Interviewer: Which surface does this nanobody cover on its target, a glutaredoxin from unclassified Candidatus Omnitrophota? Numbering runs sequentially along each chain.

Target: MPALTLYYRDTCPYCQKVLNHLKQANISVTMKNVETAPANREELITIGGKGQIPCLVIDGKALYESDGIVTWFKKNYKK

Starting nanobody: QVQLQESGGGLVQPGGSLRLSCAASGSIDDDDFVGWYRQAPGKQREPVAISITEDDTRYAEPVKGRFTISRDNAQNKVYLQMNSLKPEDTAVYYCWLLEDDETHPSWGQGTQVTVSS

Predicted complex (target, then binder):
């Protein structure tokens, strides 16, 4: 599996769509909260060019947008 | 499409409390996410609180310990209890609802909260 890191915030509805999918599918990835640790948003901006959340970083490449992230997990994640 | 209407805003002194209400025109299911955003003058909307389930709630850091979100699914209502209010809490507060099968939240019109002497 590629290296996966999810950048998120708990209070964002789009983030919760991704988090809910991961919970239901029993998927565990590296999690970086951008609200409780502001350095994580700076890191995300460096990687993807913007601090928009949710964002899934796949082997260092940013994938934005909650529906696209959920689709990526459905197609590509192997347990 | 669900319509949302906020109420309960107003002017309050620092240290005071307000309870915001949000009435939904349709059903709120256990699987729906509900929450509150706020927007201060000249700033972007920011999240305040979310109810993921009736028993699973999360809060933005500036409001933790002071604000409590709750929902009454039987009456299609969402609430925000705001205690120990500070001038920094001055904003228009927006209720939102994200149904399980939708891409984007429905938003209310907003209610003004002003915390000032």
């Amino acid at each position: 599996m590629p290296a996966l890191t999810l950048y998120y915030r708990d209070t964002c509805p789009y983030c919760q769509k991704v988090l809910n999918h991961l919970k239901q599918a029993n998927i565990s990835v590296t999690m970086k909260n951008v609200e409780t640790a502001p350095a994580n948003r700076e890191e995300l901006i460096t990687i993807g060019g913007k601090g928009q959340i949710p964002c899934l970083v796949i082997d260092g490449k940013a994938l934005y947008e909650s529906d696209g992230i959920v689709t990526w997990f459905k197609k590509n994640y192997k347990k | 499409q669900v319509q949302l209407q906020e109420s309960g805003g107003g002017l309050v002194q620092p240290g005071g409390s307000l309870r915001l209400s949000c009435a939904a025109s349709g059903s709120i299911d256990d699987d729906d996410f509900v929450g509150w955003y706020r927007q201060a003058p000249g700033k972007q909307r920011e999240p305040v609180a979310i109810s993921i389930t009736e028993d699973d709630t999360r809060y933005a850091e500036p409001v933790k310990g002071r604000f409590t979100i709750s929902r009454d699914n039987a009456q299609n209502k969402v609430y925000l209890q705001m205690n120990s209010l500070k001038p920094e809490d001055t904003a228009v507060y927006y209720c939102w609802l994200l149904e399980d099968d939708e891409t984007h939240p429905s938003w209310g019109q907003g209610t003004q909260v002003t915390v000032s002497s």

Designer: Mainly the target's loop from Arg9 to Cys12 and the helix beginning at Pro13, with outlying contacts at Glu35 and Asp67. Every structure and effect here comes from computed comparisons of interfaces, not from measurement.

Interviewer: Would you expect phenylalanine 33 to histidine, with leucine 98 to isoleucine, to help the binder engage?

Designer: No, they should hinder it badly. Phe33 in CDR1 rests against the target's Gln16, Lys17 and Asn20, and Leu98 in CDR3 against Pro13 and Lys17. The mutant has no dependable placement, and either edit could be responsible.

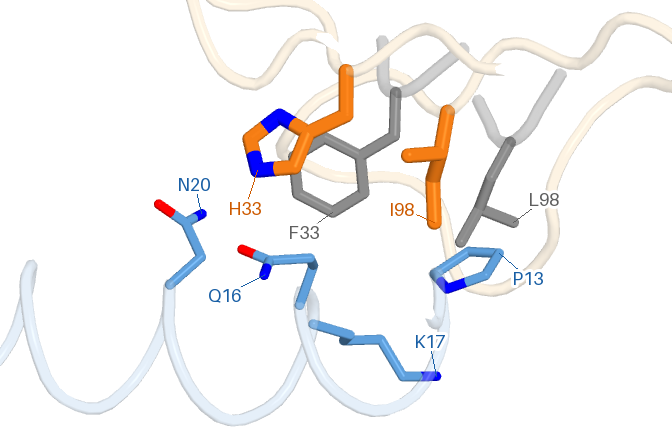
Phenylalanine 33 to histidine and leucine 98 to isoleucine near Pro13, Gln16, Lys17 and Asn20, with old side chains gray, new ones orange and target residues blue. These views use one predicted model apiece and draw its polar contacts as dashes; the text follows the consensus of the predictions, so the two can differ.

Interviewer: Does phenylalanine 33 to valine alone raise, lower or preserve binding?

Designer: It lowers predicted binding sharply, leaving the docking uncertain. Valine may be too short to reach the target helix.

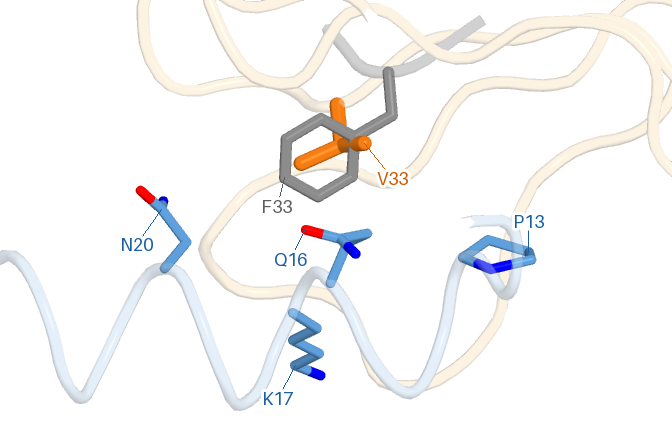
Phenylalanine 33 to valine beside the target's Gln16, Lys17 and Asn20.

Interviewer: Is isoleucine 52 to tyrosine a gain, a loss or neutral?

Designer: A large predicted loss. Ile52 in CDR2 touches the target's Gln16. No clear complex emerges with tyrosine, whose ring may need too much room.

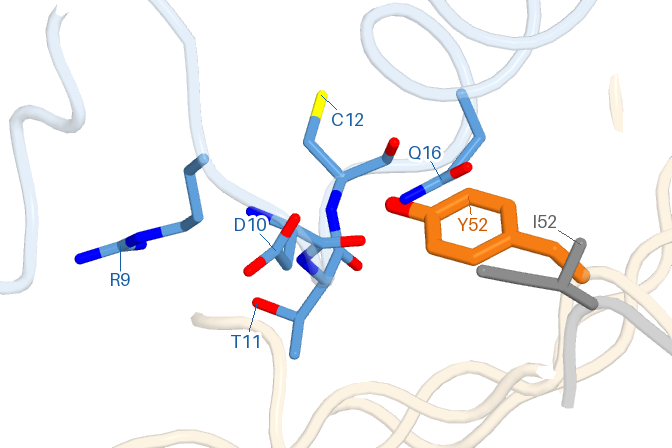
Isoleucine 52 to tyrosine, overlaid on the earlier pose near the target's Thr11 and Gln16.

Interviewer: Are phenylalanine 33 to tryptophan, isoleucine 50 to aspartate and threonine 103 to serine likely to strengthen binding?

Designer: No, they probably weaken it greatly. Ile50 in CDR2 lies against the target's Thr11 and Gln16, while Thr103 in CDR3 hydrogen-bonds to Asp67. Burying aspartate near the target's Asp10 could be costly, but with three edits and no reliable geometry, the cause stays open.

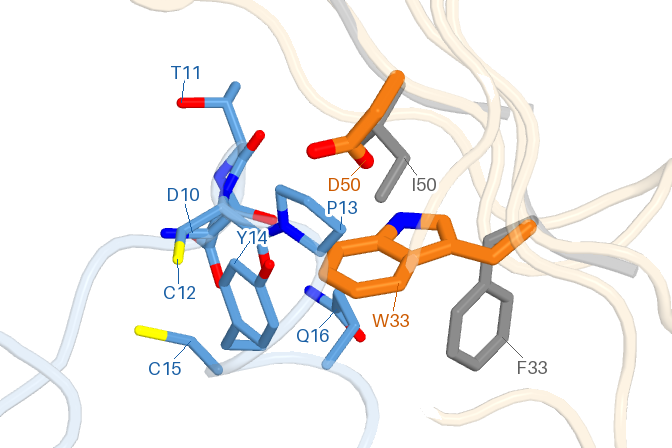
Phenylalanine 33 to tryptophan and isoleucine 50 to aspartate, overlaid on the earlier pose near the target's Asp10, Thr11 and Gln16.

Interviewer: Would proline 105 to isoleucine strengthen the grip?

Designer: Yes, it is predicted to, and this becomes the working design. Like proline, isoleucine at this CDR3 position covers the target's Pro13 and Tyr14. Around it, the binder's His104 leaves Tyr14, Leu98 reaches it, and Thr103 trades its Asp67 hydrogen bond for a backbone one with Tyr14. Removing proline's constraint may let the loop settle better while keeping a hydrophobic contact.

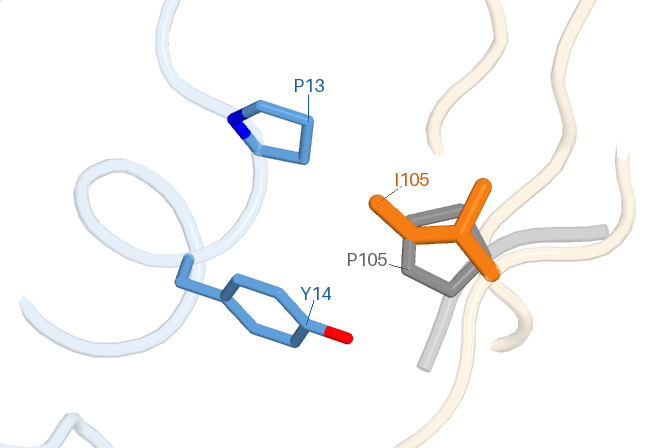
Proline 105 to isoleucine against the target's Pro13 and Tyr14.

Interviewer: Should isoleucine 50 to valine, with arginine 58 to proline, help engagement?

Designer: No, they should hinder it severely, and the binder's position becomes doubtful. Valine shortens a packing side chain. Proline removes the salt bridge from Arg58 to the target's Asp10 and may distort the CDR2 strand. Their effects can't be separated.

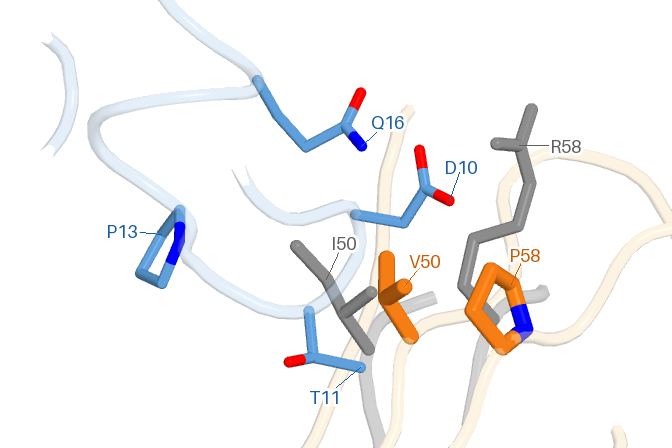
Isoleucine 50 to valine and arginine 58 to proline near the target's Asp10, Thr11 and Gln16.

Interviewer: What do phenylalanine 33 to arginine and threonine 103 to asparagine do to binding?

Designer: They raise it in the prediction, and both join the working design. Arg33 hydrogen-bonds to the target's Gln16 and Asn20, as phenylalanine cannot, though it sits near the similarly charged Lys23. Asn103 bonds to Asn20 and the Lys17 backbone, replacing threonine's link to Tyr14. The binder shifts, losing its Ile52 contact with Gln16 and its Glu61 contact with Glu35, while its Asp100 backbone gains a bond to Asn20. Polar partners seem to suit this helix, though neither edit earns credit alone.

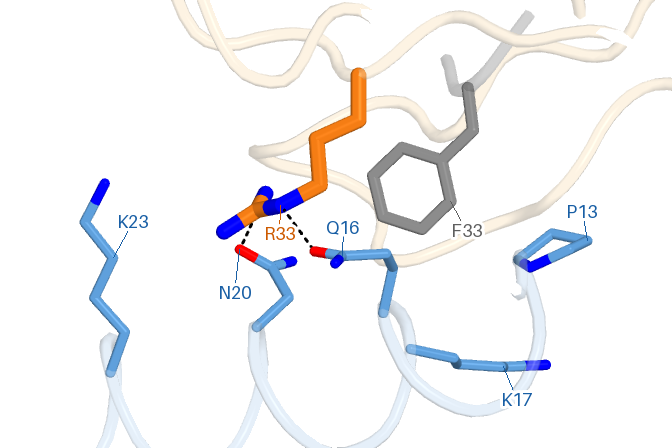
Phenylalanine 33 to arginine near the target's Gln16, Asn20 and Lys23.

Interviewer: How would you label asparagine 103 to phenylalanine with isoleucine 105 to leucine?

Designer: A heavy predicted loss, with no trustworthy docking. Phenylalanine lacks asparagine's hydrogen-bonding amide, and leucine changes the shape presented to the target's Pro13, Tyr14 and Lys17. Either might matter.

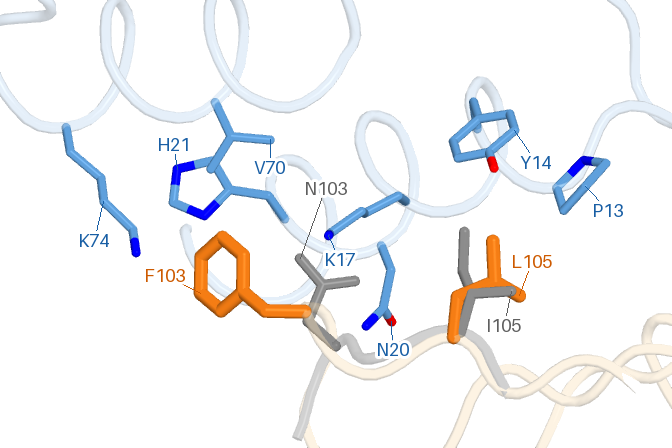
Asparagine 103 to phenylalanine and isoleucine 105 to leucine, overlaid on the earlier pose near the target's Tyr14, Lys17 and Asn20.

Interviewer: Is aspartate 100 to serine likely to strengthen binding?

Designer: No, this mutant probably binds far more weakly, and its placement is unresolved. Asp100 in CDR3 makes backbone hydrogen bonds to the target's Asn20 and Gln24. Serine could make those too, so the contacts offer no explanation.

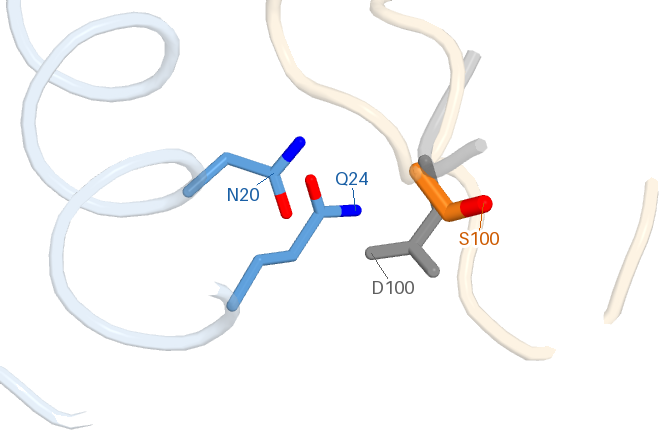
Aspartate 100 to serine, overlaid on the earlier pose beside the target's Asn20 and Gln24.

Interviewer: Would arginine 33 to tyrosine, tryptophan 96 to threonine and asparagine 103 to glutamine tighten the grip?

Designer: No, the modelled grip weakens greatly. Tyr33 keeps only packing against the target's Gln16. Trp96 in CDR3 covers Pro13, whereas threonine finds no lasting partner. Gln103 loses asparagine's hydrogen bonds and merely grazes Lys17 and Asp67. The binder also shifts, so the damage may be shared.

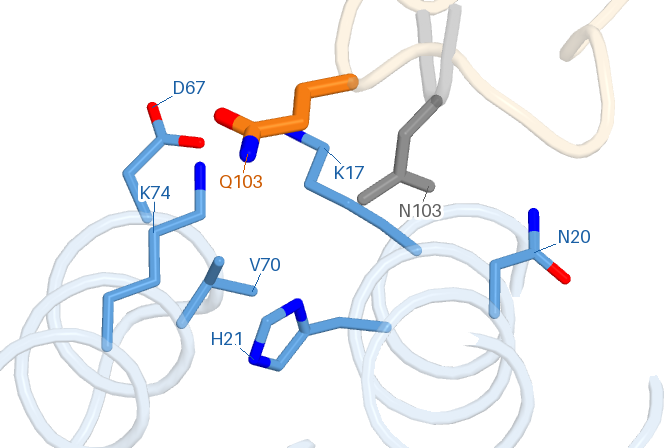
Asparagine 103 to glutamine near the target's Lys17, Asn20 and Asp67.

Interviewer: Would you expect arginine 58 to histidine to help?

Designer: No, it should hinder this design considerably. Histidine still touches the target's Asp10, but being shorter and mostly uncharged, it drops the salt bridge. The binder's Asn103 also loses its Lys17 hydrogen bond and Asn20 packing, so the cost may not be purely local.

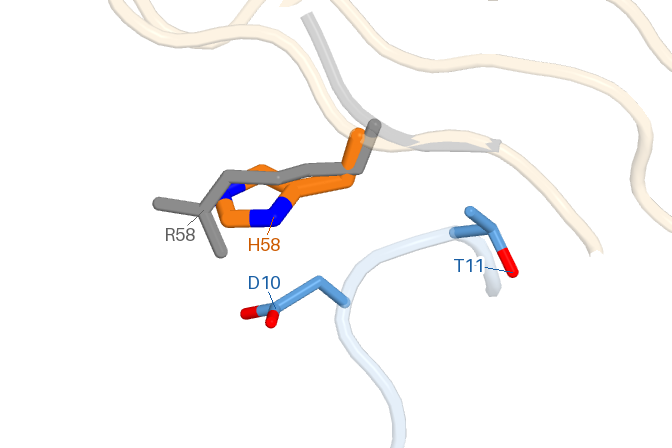
Arginine 58 to histidine beside the target's Asp10 and Thr11.

Interviewer: Does aspartate 101 to tyrosine raise, lower or preserve binding?

Designer: It lowers predicted binding steeply, with no convincing complex. Asp101 in CDR3 only brushes the target's Gln24, which hardly explains so large an effect.

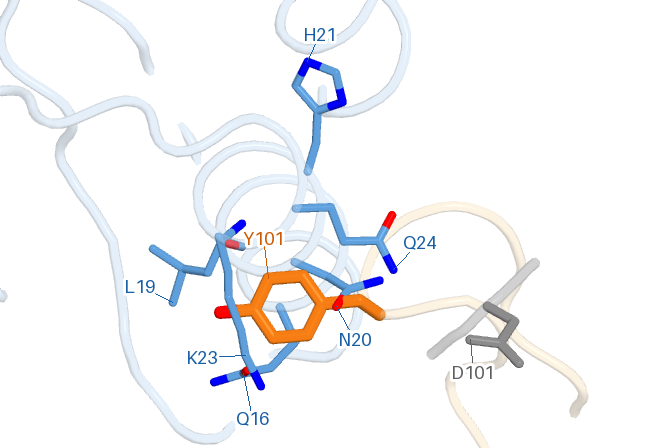
Aspartate 101 to tyrosine, overlaid on the earlier pose near the target's Asn20, Lys23 and Gln24.

Interviewer: And aspartate 101 to arginine: gain, loss or neutral?

Designer: A large predicted loss, again with uncertain docking. The edit reverses a charge at the interface's edge, but the faint original contact doesn't reveal why that would matter.

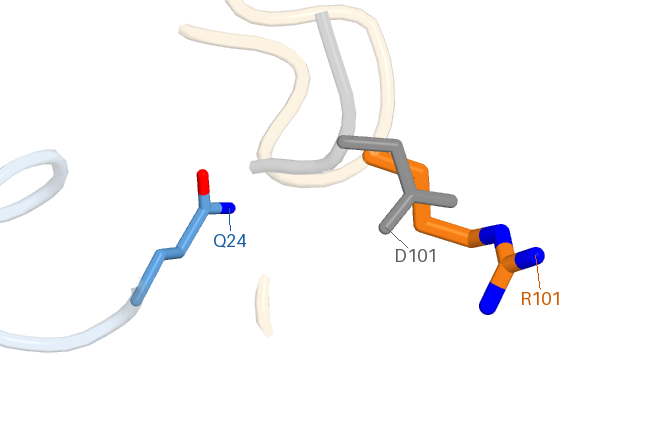
Aspartate 101 to arginine, overlaid on the earlier pose beside the target's Gln24.

Interviewer: Are arginine 58 to serine, leucine 98 to methionine and glutamate 99 to glutamine likely to strengthen binding?

Designer: No, they probably weaken it drastically. Serine cannot form the salt bridge to the target's Asp10, and flexible methionine replaces a leucine now seated on Gln16 and Asn20. The binder's Glu99 scarcely meets Asn20. Without a credible arrangement for the mutant, no single edit can be blamed.

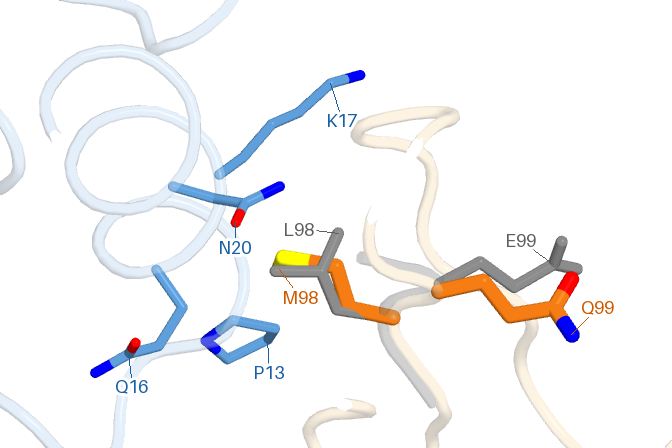
Leucine 98 to methionine and glutamate 99 to glutamine near the target's Gln16, Lys17 and Asn20.

Interviewer: Would isoleucine 50 to phenylalanine strengthen the grip?

Designer: No, the computed grip is much weaker. Both side chains touch the target's Asp10, Thr11 and Gln16, but the binder's Asn103 stops packing against Asn20. The larger ring may nudge the binder, though that small difference explains little.

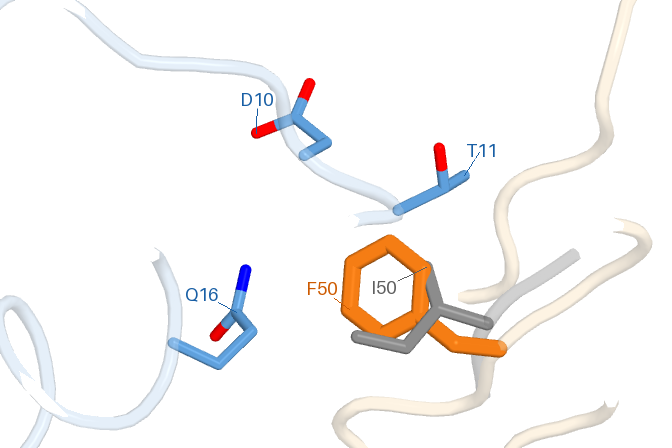
Isoleucine 50 to phenylalanine against the target's Asp10, Thr11 and Gln16.

Interviewer: Should arginine 58 to histidine, aspartate 100 to serine and aspartate 101 to arginine help together?

Designer: Yes, they should, and all three enter the working design, although each alone is predicted to be far worse. Ser100 keeps the backbone bonds to the target's Asn20 and Gln24 and adds side-chain bonds to both. His58 touches Asp10 without a salt bridge, and Arg101 just skims Gln24. The binder's Ile52 regains Gln16, and Arg33 is no longer close to Lys23. These changes may account for the gain, but not for why the edits need company.

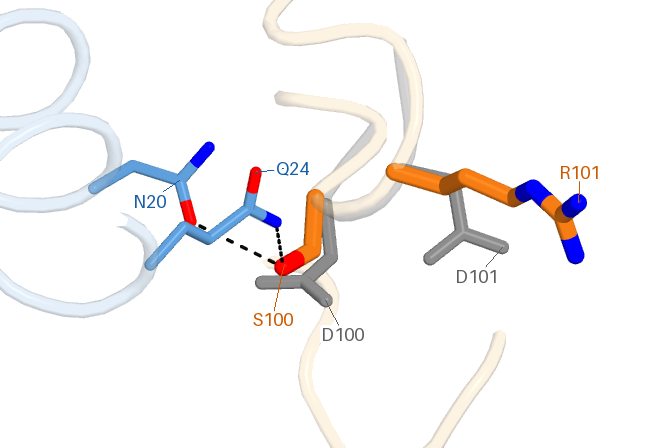
Aspartate 100 to serine and aspartate 101 to arginine beside the target's Asn20 and Gln24.

Interviewer: Which design comes out best overall?

Designer: That one, with a confidently modelled interface and far better predicted binding than the start. It carries Arg33, His58, Ser100, Arg101, Asn103 and Ile105.

Its sequence: QVQLQESGGGLVQPGGSLRLSCAASGSIDDDDRVGWYRQAPGKQREPVAISITEDDTHYAEPVKGRFTISRDNAQNKVYLQMNSLKPEDTAVYYCWLLESRENHISWGQGTQVTVSS

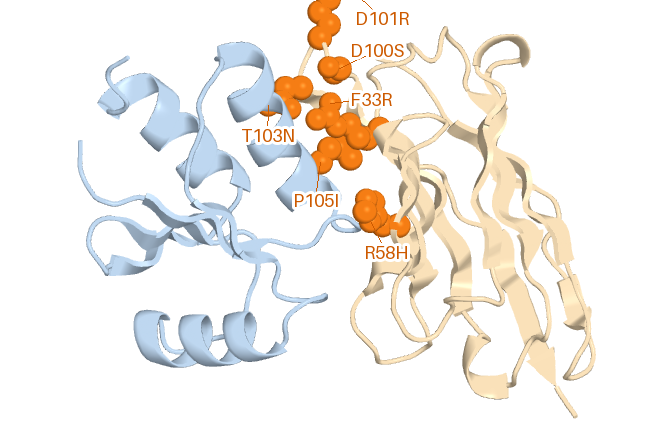
The final complex, with the target pale blue, the binder pale orange and side chains differing from the start as orange spheres.

Interviewer: What does this target want from a binder?

Designer: The predictions favor hydrophobic cover for the target's Pro13 and Tyr14. The binder's Ile105 and Trp107 meet both, with Tyr37 and Trp96 also against Pro13. Along the target's loop and Gln16, they favor moderately sized nonpolar side chains, supplied by Pro47, Ile50, Ile52 and Leu98, with His58 beside Asp10.

Farther along the helix, they favor hydrogen-bonding partners: long Arg33 for the target's Gln16 and Asn20, compact Asn103 for Asn20 and the Lys17 backbone, and small Ser100 for Asn20 and Gln24.

They disfavor aromatic rings at binder positions 50, 52 and 101, and valine at 33. His58, Ser100 and Arg101 are favored as a set, so avoid introducing them singly.